The surface that the binder covered on the target, a WYL domain-containing protein from Aeromicrobium, had three neighbouring parts: an exposed strand near the start of the chain, a patch around a tryptophan, and a loop containing glycine and proline. The target sequence shown here may represent just one domain of the protein.

Target: MTSEVMIDERIAYAIEHRRQLEIRYVVGPQSRGPRVVNPHVVFTASTGALSLHAVQVSGFSSSGLEAPAWRSFDLARVWVIKLLDTTFEIDEELNLSNGELYTEIHLAVGS

The starting design was a minibinder of 64 residues.

Starting design: MRIRYFKNPRERVFFGMNRLAAVFEREGYPPEDLVAVALEIFSPRERRLFREAYRRYLRRRRRR

Structure prediction before any mutation:
């Protein structure tokens, strides 16, 4: 079955043009400060949640952020603050064939 | 799945807030916590739209 989903158009634009996003991610009743991410894939996760797979390059991380790290963000919790002028290169670890992670891909870099 | 996009501040606030509210309901957070988050993520202009969206949400919630 096909369902309809609303997302911020800046996410789609950033994936298409490989632009960084400043986002806030709401965990519990707070967003905990902004993050800068390189958005790579909008997908349906195995849980059924619409998700964003992105490399976080700076900003809030509960465990600390020593180096860019892959994150899966539940899009219901993502708030785009700003579409940044900075571009990014597609991360070399990206594997669009990972069917265990990506139950369904809706948008992806390089597409 | 068919993806549609928020294209203006009203859609961003109304649809986005309703989506967060559903998450908060599932996780057991009170609706007042949406107000705290709105102060962190919305501009002053967007906060006016949030107050309208939030009032409508509270009205709907009471009817459940």
């Amino acid at each position: 079955m096909t369902s309809e989903v609303m997302i911020d158009e800046r996410i789609a634009y950033a994936i298409e043009h490989r632009r960084q996003l400043e986002i806030r991610y709401v965990v519990g009743p707070q967003s905990r400060g902004p993050r800068v991410v390189n958005p790579h894939v909008v997908f349906t996760a195995s849980t059924g949640a619409l998700s964003l797979h992105a490399v976080q390059v700076s900003g809030f991380s509960s465990s600390g952020l020593e180096a860019p790290a892959w994150r899966s963000f539940d899009l219901a919790r993502v708030w785009v603050i700003k579409l940044l002028d900075t571009t990014f290169e597609i991360d070399e670890e990206l594997n669009l064939s990972n069917g265990e992670l990506y139950t369904e891909i809706h948008l992806a870099v390089g597409s | 799945m068919r993806i549609r996009y928020f294209k203006n501040p009203r859609e961003r606030v109304f649809f986005g807030m309703n989506r967060l509210a559903a998450v908060f309901e599932r996780e057991g957070y009170p609706p007042e916590d949406l107000v705290a988050v709105a102060l962190e993520i919305f501009s002053p202009r967007e906060r006016r739209l949030f107050r309208e969206a939030y009032r409508r949400y509270l009205r709907r919630r009471r009817r459940r």

The binder's opening strand paired with the target's strand, forming backbone hydrogen bonds to target S3, V5 and I7. Its first helix lay across target M6, W79 and V26, and its second followed the target loop around P29 and S31. Each step below made one change to the baseline, the best design up to that point. All structures and outcomes came from computation, and none was measured in an assay.

The first step, E to Q at position 40, was predicted to leave binding about the same. In the binder's second helix, the glutamate had hydrogen bonded to target S31, including its backbone. Glutamine preserved these bonds and also reached the backbone of target P29. An amide can accept hydrogen bonds much as a carboxylate does, so the charge appeared dispensable in this design.

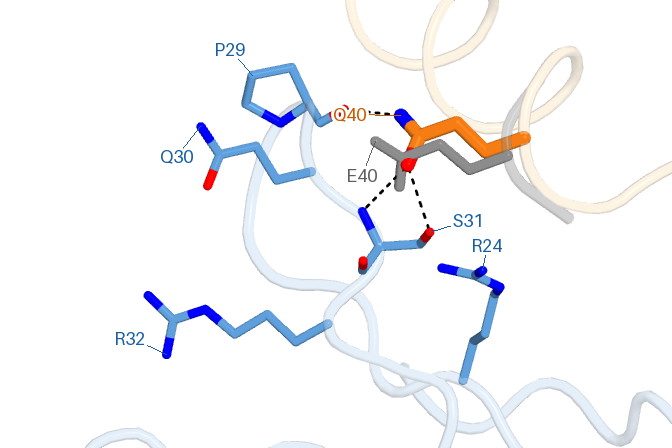
E to Q at position 40 beside target R24, P29 and S31, with the old side chain in gray, the new one in orange and target residues in blue. Only one of the repeated predictions is pictured each time, with dashes for its possible hydrogen bonds; only those that persist from model to model count as bonds in the text.

Changing R to K at position 2 made no appreciable difference to predicted binding. Both residues, in the binder's strand, lay against target E4 and made backbone hydrogen bonds to target S3 and V5. Such main-chain pairing plausibly cared little which long, basic side chain was attached.

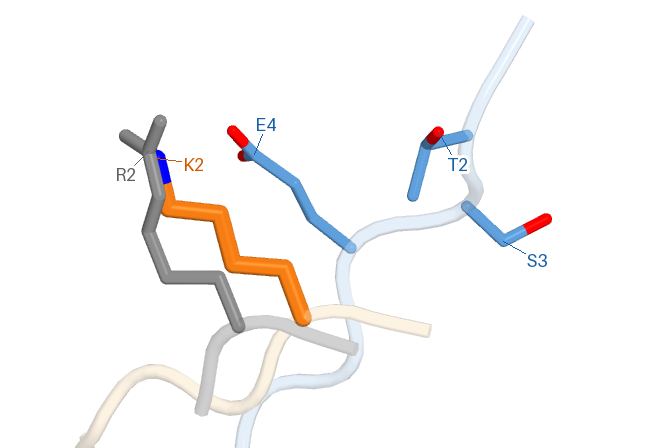
R to K at position 2, with target T2, S3 and E4.

With V to I at position 37, predicted binding held steady. The valine, in the binder's second helix, had rested against target V26, P29 and Q30. Isoleucine met the same residues, so its extra carbon was accommodated without finding a new partner.

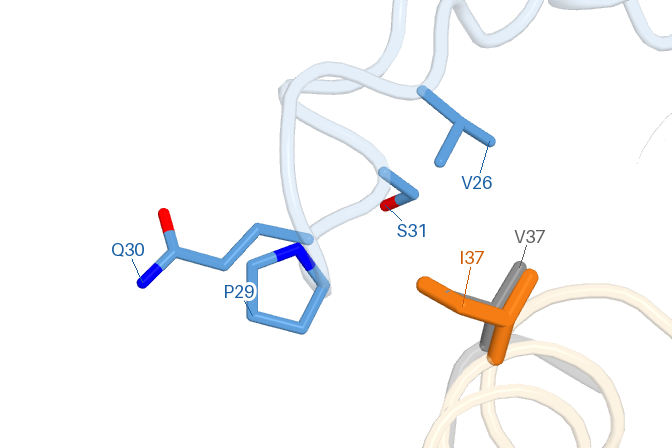
V to I at position 37, among target V26, P29 and Q30.

The change of K to A at position 7 was neutral for predicted binding. The lysine, in the loop after the binder's strand, had no consistent partner on the target. Alanine touched target E9, and the neighbouring binder F6 gained a backbone hydrogen bond to that residue. These additions were not enough to displace the baseline.

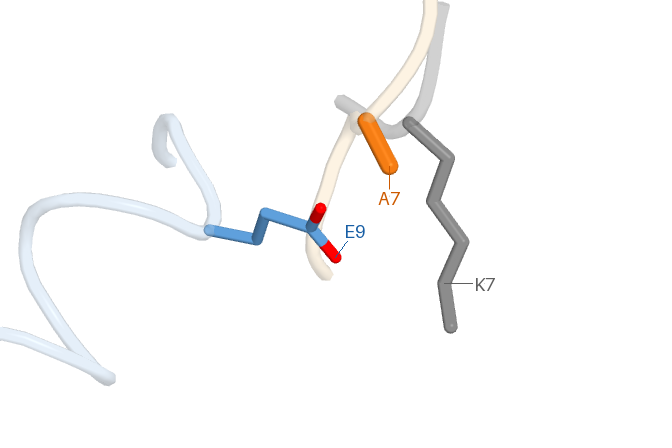
K to A at position 7, near target E9.

Substituting V to Y at position 37 was expected to have little effect on binding. Tyrosine retained the valine's contacts, extended to target S31 and hydrogen bonded to the backbone of target G28 and Q30. Meanwhile binder E40 exchanged its bond to the target S31 backbone for a salt bridge with target R24. The site had room for a ring, but a longer list of contacts did not amount to a better design.

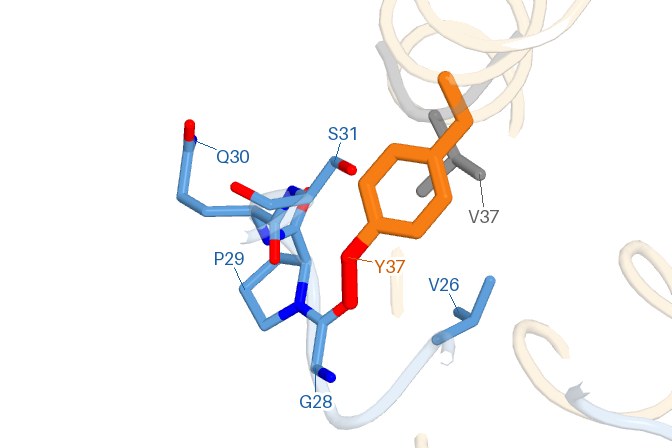
V to Y at position 37, with target V26, G28, P29, Q30 and S31.

The next step, I to L at position 41, left predicted binding essentially unchanged. At the end of the binder's second helix, isoleucine had sat against target R24 and W79. Leucine kept both and added target V26, while binder R12 lost contact with target W79 and the backbone of V80. Gain and loss may have cancelled.

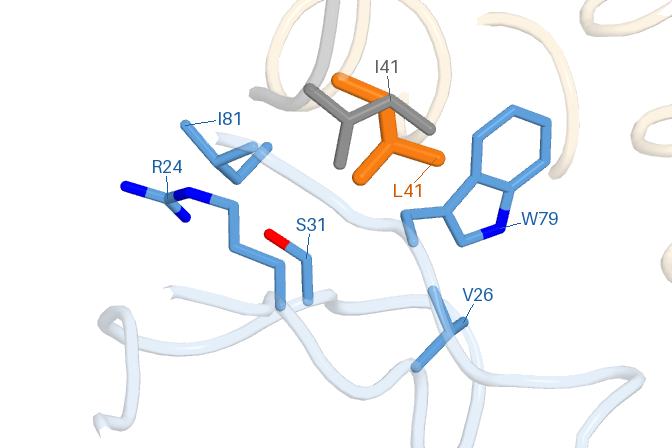
I to L at position 41, beside target R24, V26 and W79.

For F to M at position 24, the prediction was again for similar binding. The ring, in the binder's first helix, had covered target V26, G28 and P29, whereas methionine only grazed the latter two. Elsewhere, binder I3 reached target L50 and binder M1 left target H106. The contacts did not make clear why the thinner coverage cost so little.

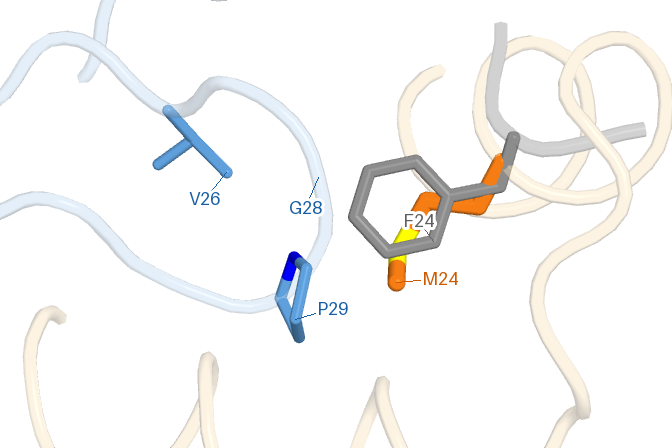
F to M at position 24, facing target V26, G28 and P29.

Changing Y to L at position 29 was predicted neither to improve nor to impair binding. From the loop between the binder's helices, tyrosine had touched target G28 and P29. Leucine reached only G28, which suggested that the ring's contact with the proline contributed little.

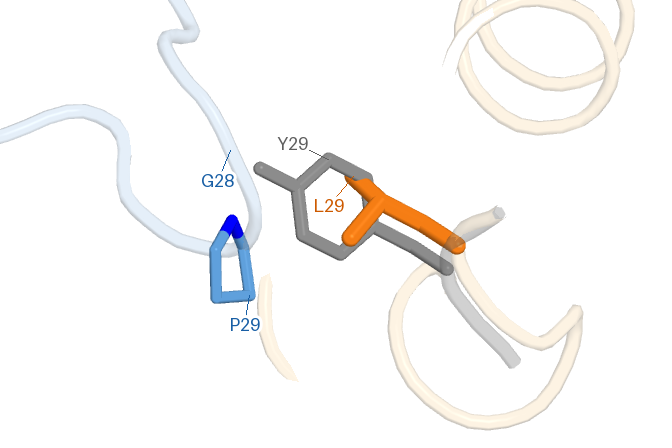
Y to L at position 29, near target G28 and P29.

The change of Y to R at position 29 was predicted to improve binding greatly, and it became the baseline. Like leucine, arginine kept target G28 and gave up P29, and it formed no salt bridge with the target. The gains lay elsewhere: binder F6 made a backbone hydrogen bond to target E9, binder K7 touched that same residue, and binder E40 paired with target R24. Arginine may have helped the whole binder settle against the surface. However, similar contacts had appeared separately in neutral steps, so they did not fully explain the result.

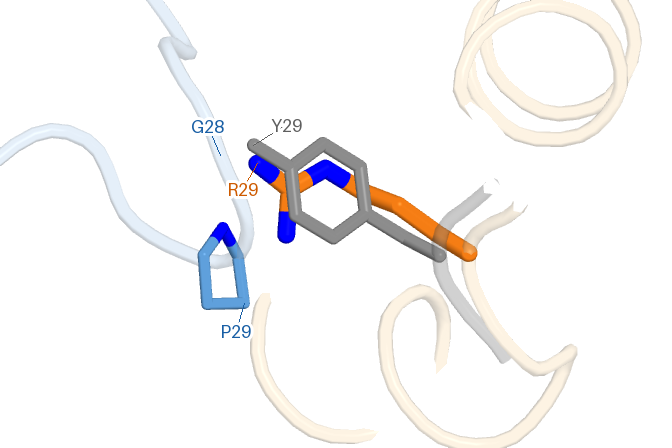
Y to R at position 29, near target G28 and P29.

On this baseline, K to R at position 7 left predicted binding where it stood. Both side chains lay against target E9 without forming a salt bridge, so exchanging one positive group for another apparently offered nothing new.

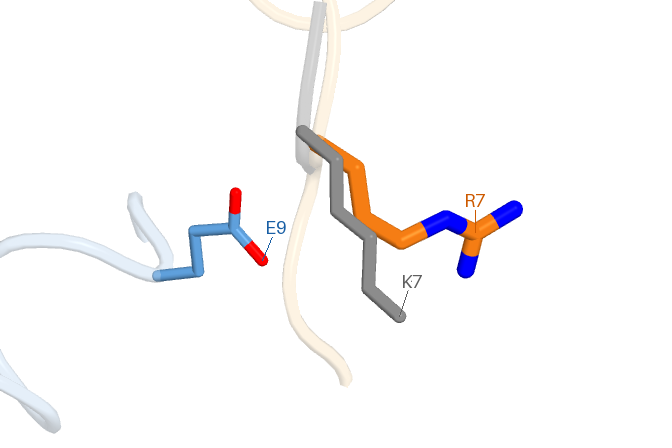
K to R at position 7, beside target E9.

Changing R to Q at position 29 was predicted to impair binding, and arginine stayed. Glutamine still touched target G28, but binder F24 lost its contact with that glycine, while binder L20 gained one with target R77. Since tyrosine, leucine and glutamine all fell short of arginine, its charge or reach probably mattered in a way that the direct contact did not reveal.

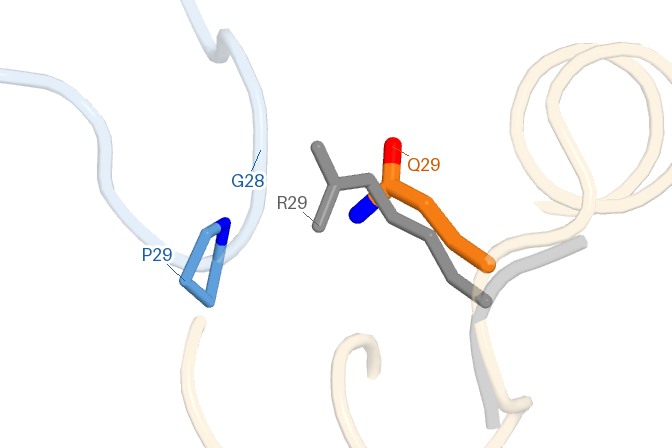
R to Q at position 29, with target G28 and P29.

A change of F to M at position 42 was predicted to impair binding severely. Just beyond the binder's second helix, phenylalanine had leaned on target W79, which methionine hardly reached. The binder shifted on the target, losing the backbone hydrogen bonds from its F6 to target I7 and E9, along with the salt bridge from its R12 to target D8. New contacts, including a salt bridge from binder R26 to target D74, did not compensate. The rigid ring against the tryptophan had probably helped hold the entire binder in place.

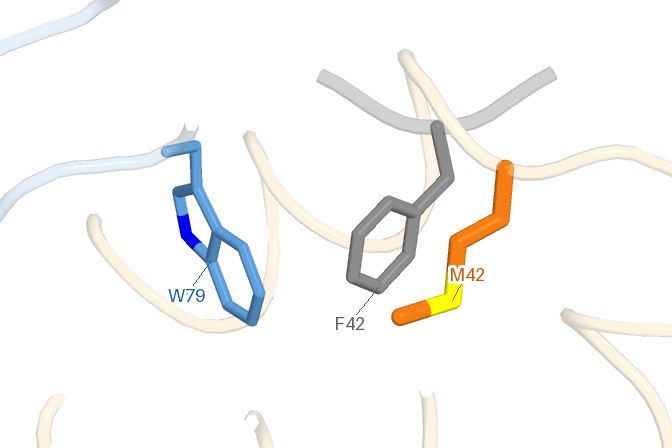
F to M at position 42, next to target W79.

With F to L at position 24, the design was predicted to bind far more weakly. In the baseline, the ring contacted target V26 and G28, but leucine kept no lasting contact with the target. Methionine had been tolerated here, albeit on the earlier baseline, so reach may have mattered more than aromaticity. The shorter, branched leucine seemed unable to span the gap.

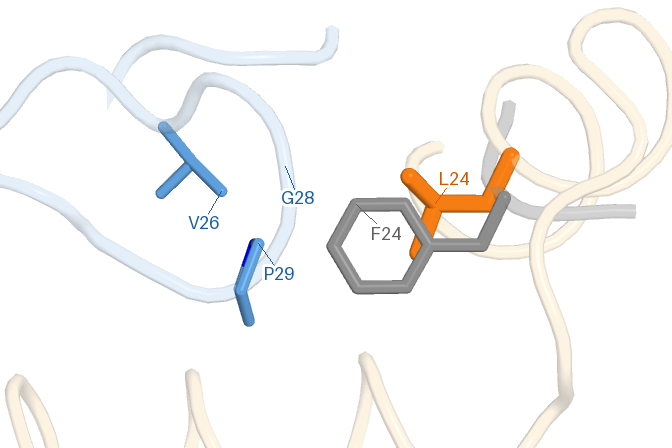
F to L at position 24, facing target V26, G28 and P29.

The change of E to M at position 27 was predicted to impair binding sharply. This glutamate, at the end of the binder's first helix, had formed a salt bridge with target R77. Uncharged methionine could only brush target V27 and R77, and the distant contacts of binder F6 and K7 with target E9 also disappeared. The charge pair likely helped to orient the binder.

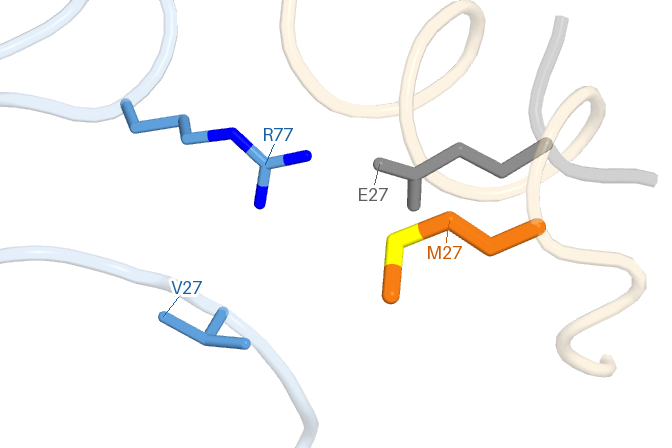
E to M at position 27, with target V27 and R77.

Changing V to K at position 37 was expected to impair binding greatly. Valine had nestled against target V26 and P29, but with lysine the binder could not be placed reliably, so no new contacts could be assigned. Isoleucine and tyrosine had both fitted in the starting design, making size an unlikely cause. More plausibly, a positive charge was unwelcome on this nonpolar patch near target R24.

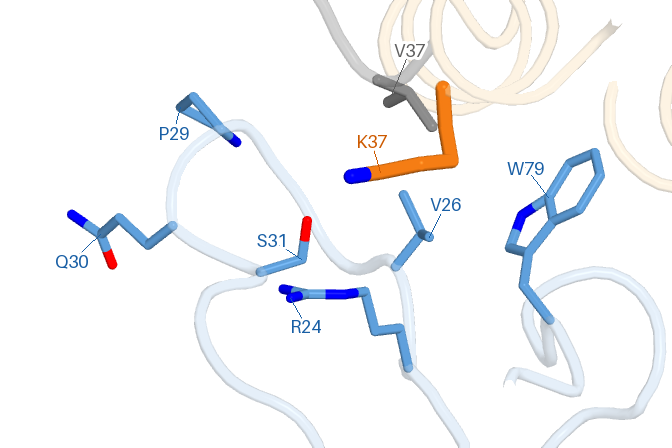
V to K at position 37, among target R24, V26, P29 and W79.

The change of F to L at position 6 was predicted to improve binding and was carried into the baseline. At the end of the binder's strand, leucine preserved the backbone hydrogen bonds to target I7 and E9 and the contacts with target I7 and D8, but relinquished target M6. Binder M1, I3 and R12 gained contacts with target S3, L107 and D8, respectively, while others were lost, including that of binder L20 with target W79. The smaller side chain may have let the paired strands sit more comfortably, although this mixed exchange did not establish a cause.

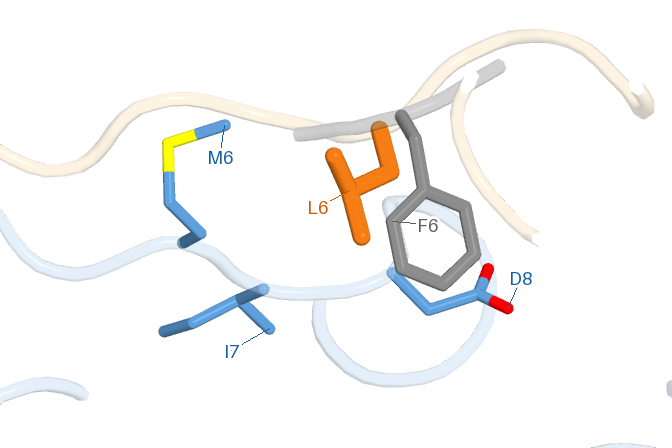
F to L at position 6, along target M6, I7 and D8.

Substituting K to M at position 7 had no clear effect on predicted binding, and lysine remained. Methionine touched target E9 just as lysine had, while binder L6 lost contact with target D8. Together with the alanine and arginine results, this suggested that the position needed neither a charge nor a particular length.

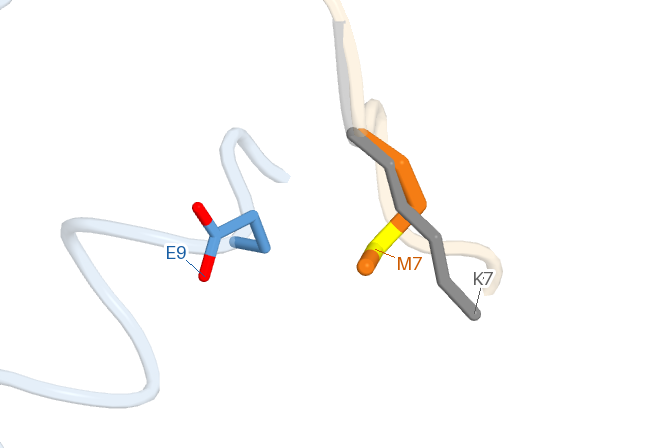
K to M at position 7, beside target E9.

The best design overall carried two changes, Y to R at position 29 and F to L at position 6. It was predicted to bind far better than the starting design, and its interface was modelled with confidence.

Final design: MRIRYLKNPRERVFFGMNRLAAVFEREGRPPEDLVAVALEIFSPRERRLFREAYRRYLRRRRRR

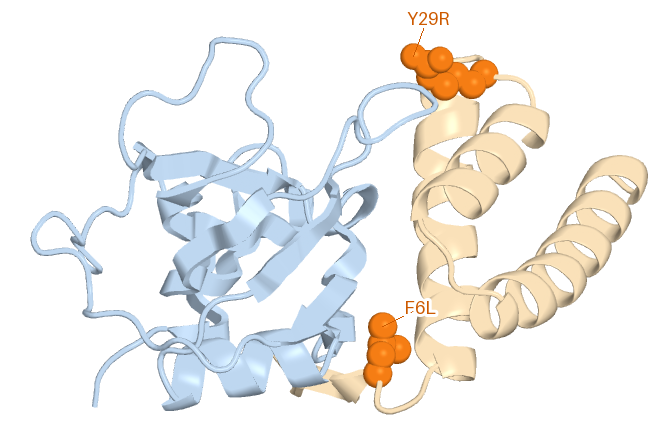
The whole final complex, with the target in pale blue, the binder in pale orange and the side chains that differ from the start as orange spheres.

For this target, the predictions favored a binder strand paired through its backbone at positions 2, 4 and 6, with leucine preferred to phenylalanine at 6. Around it, they favored an aromatic ring at binder position 42 against target W79, an acidic side chain at 27 opposite target R77, and a long hydrophobic one at 24 that could reach the target loop at G28. Binder position 37 suited an uncharged, largely nonpolar residue against target V26 and P29, and arginine was the best residue tried at 29, for reasons that remained uncertain. There was more latitude at binder position 7, and conservative changes were tolerated at 2, 40 and 41. The predictions argued against methionine at 27 or 42, leucine at 24, lysine at 37 and the exchange of arginine for glutamine at 29.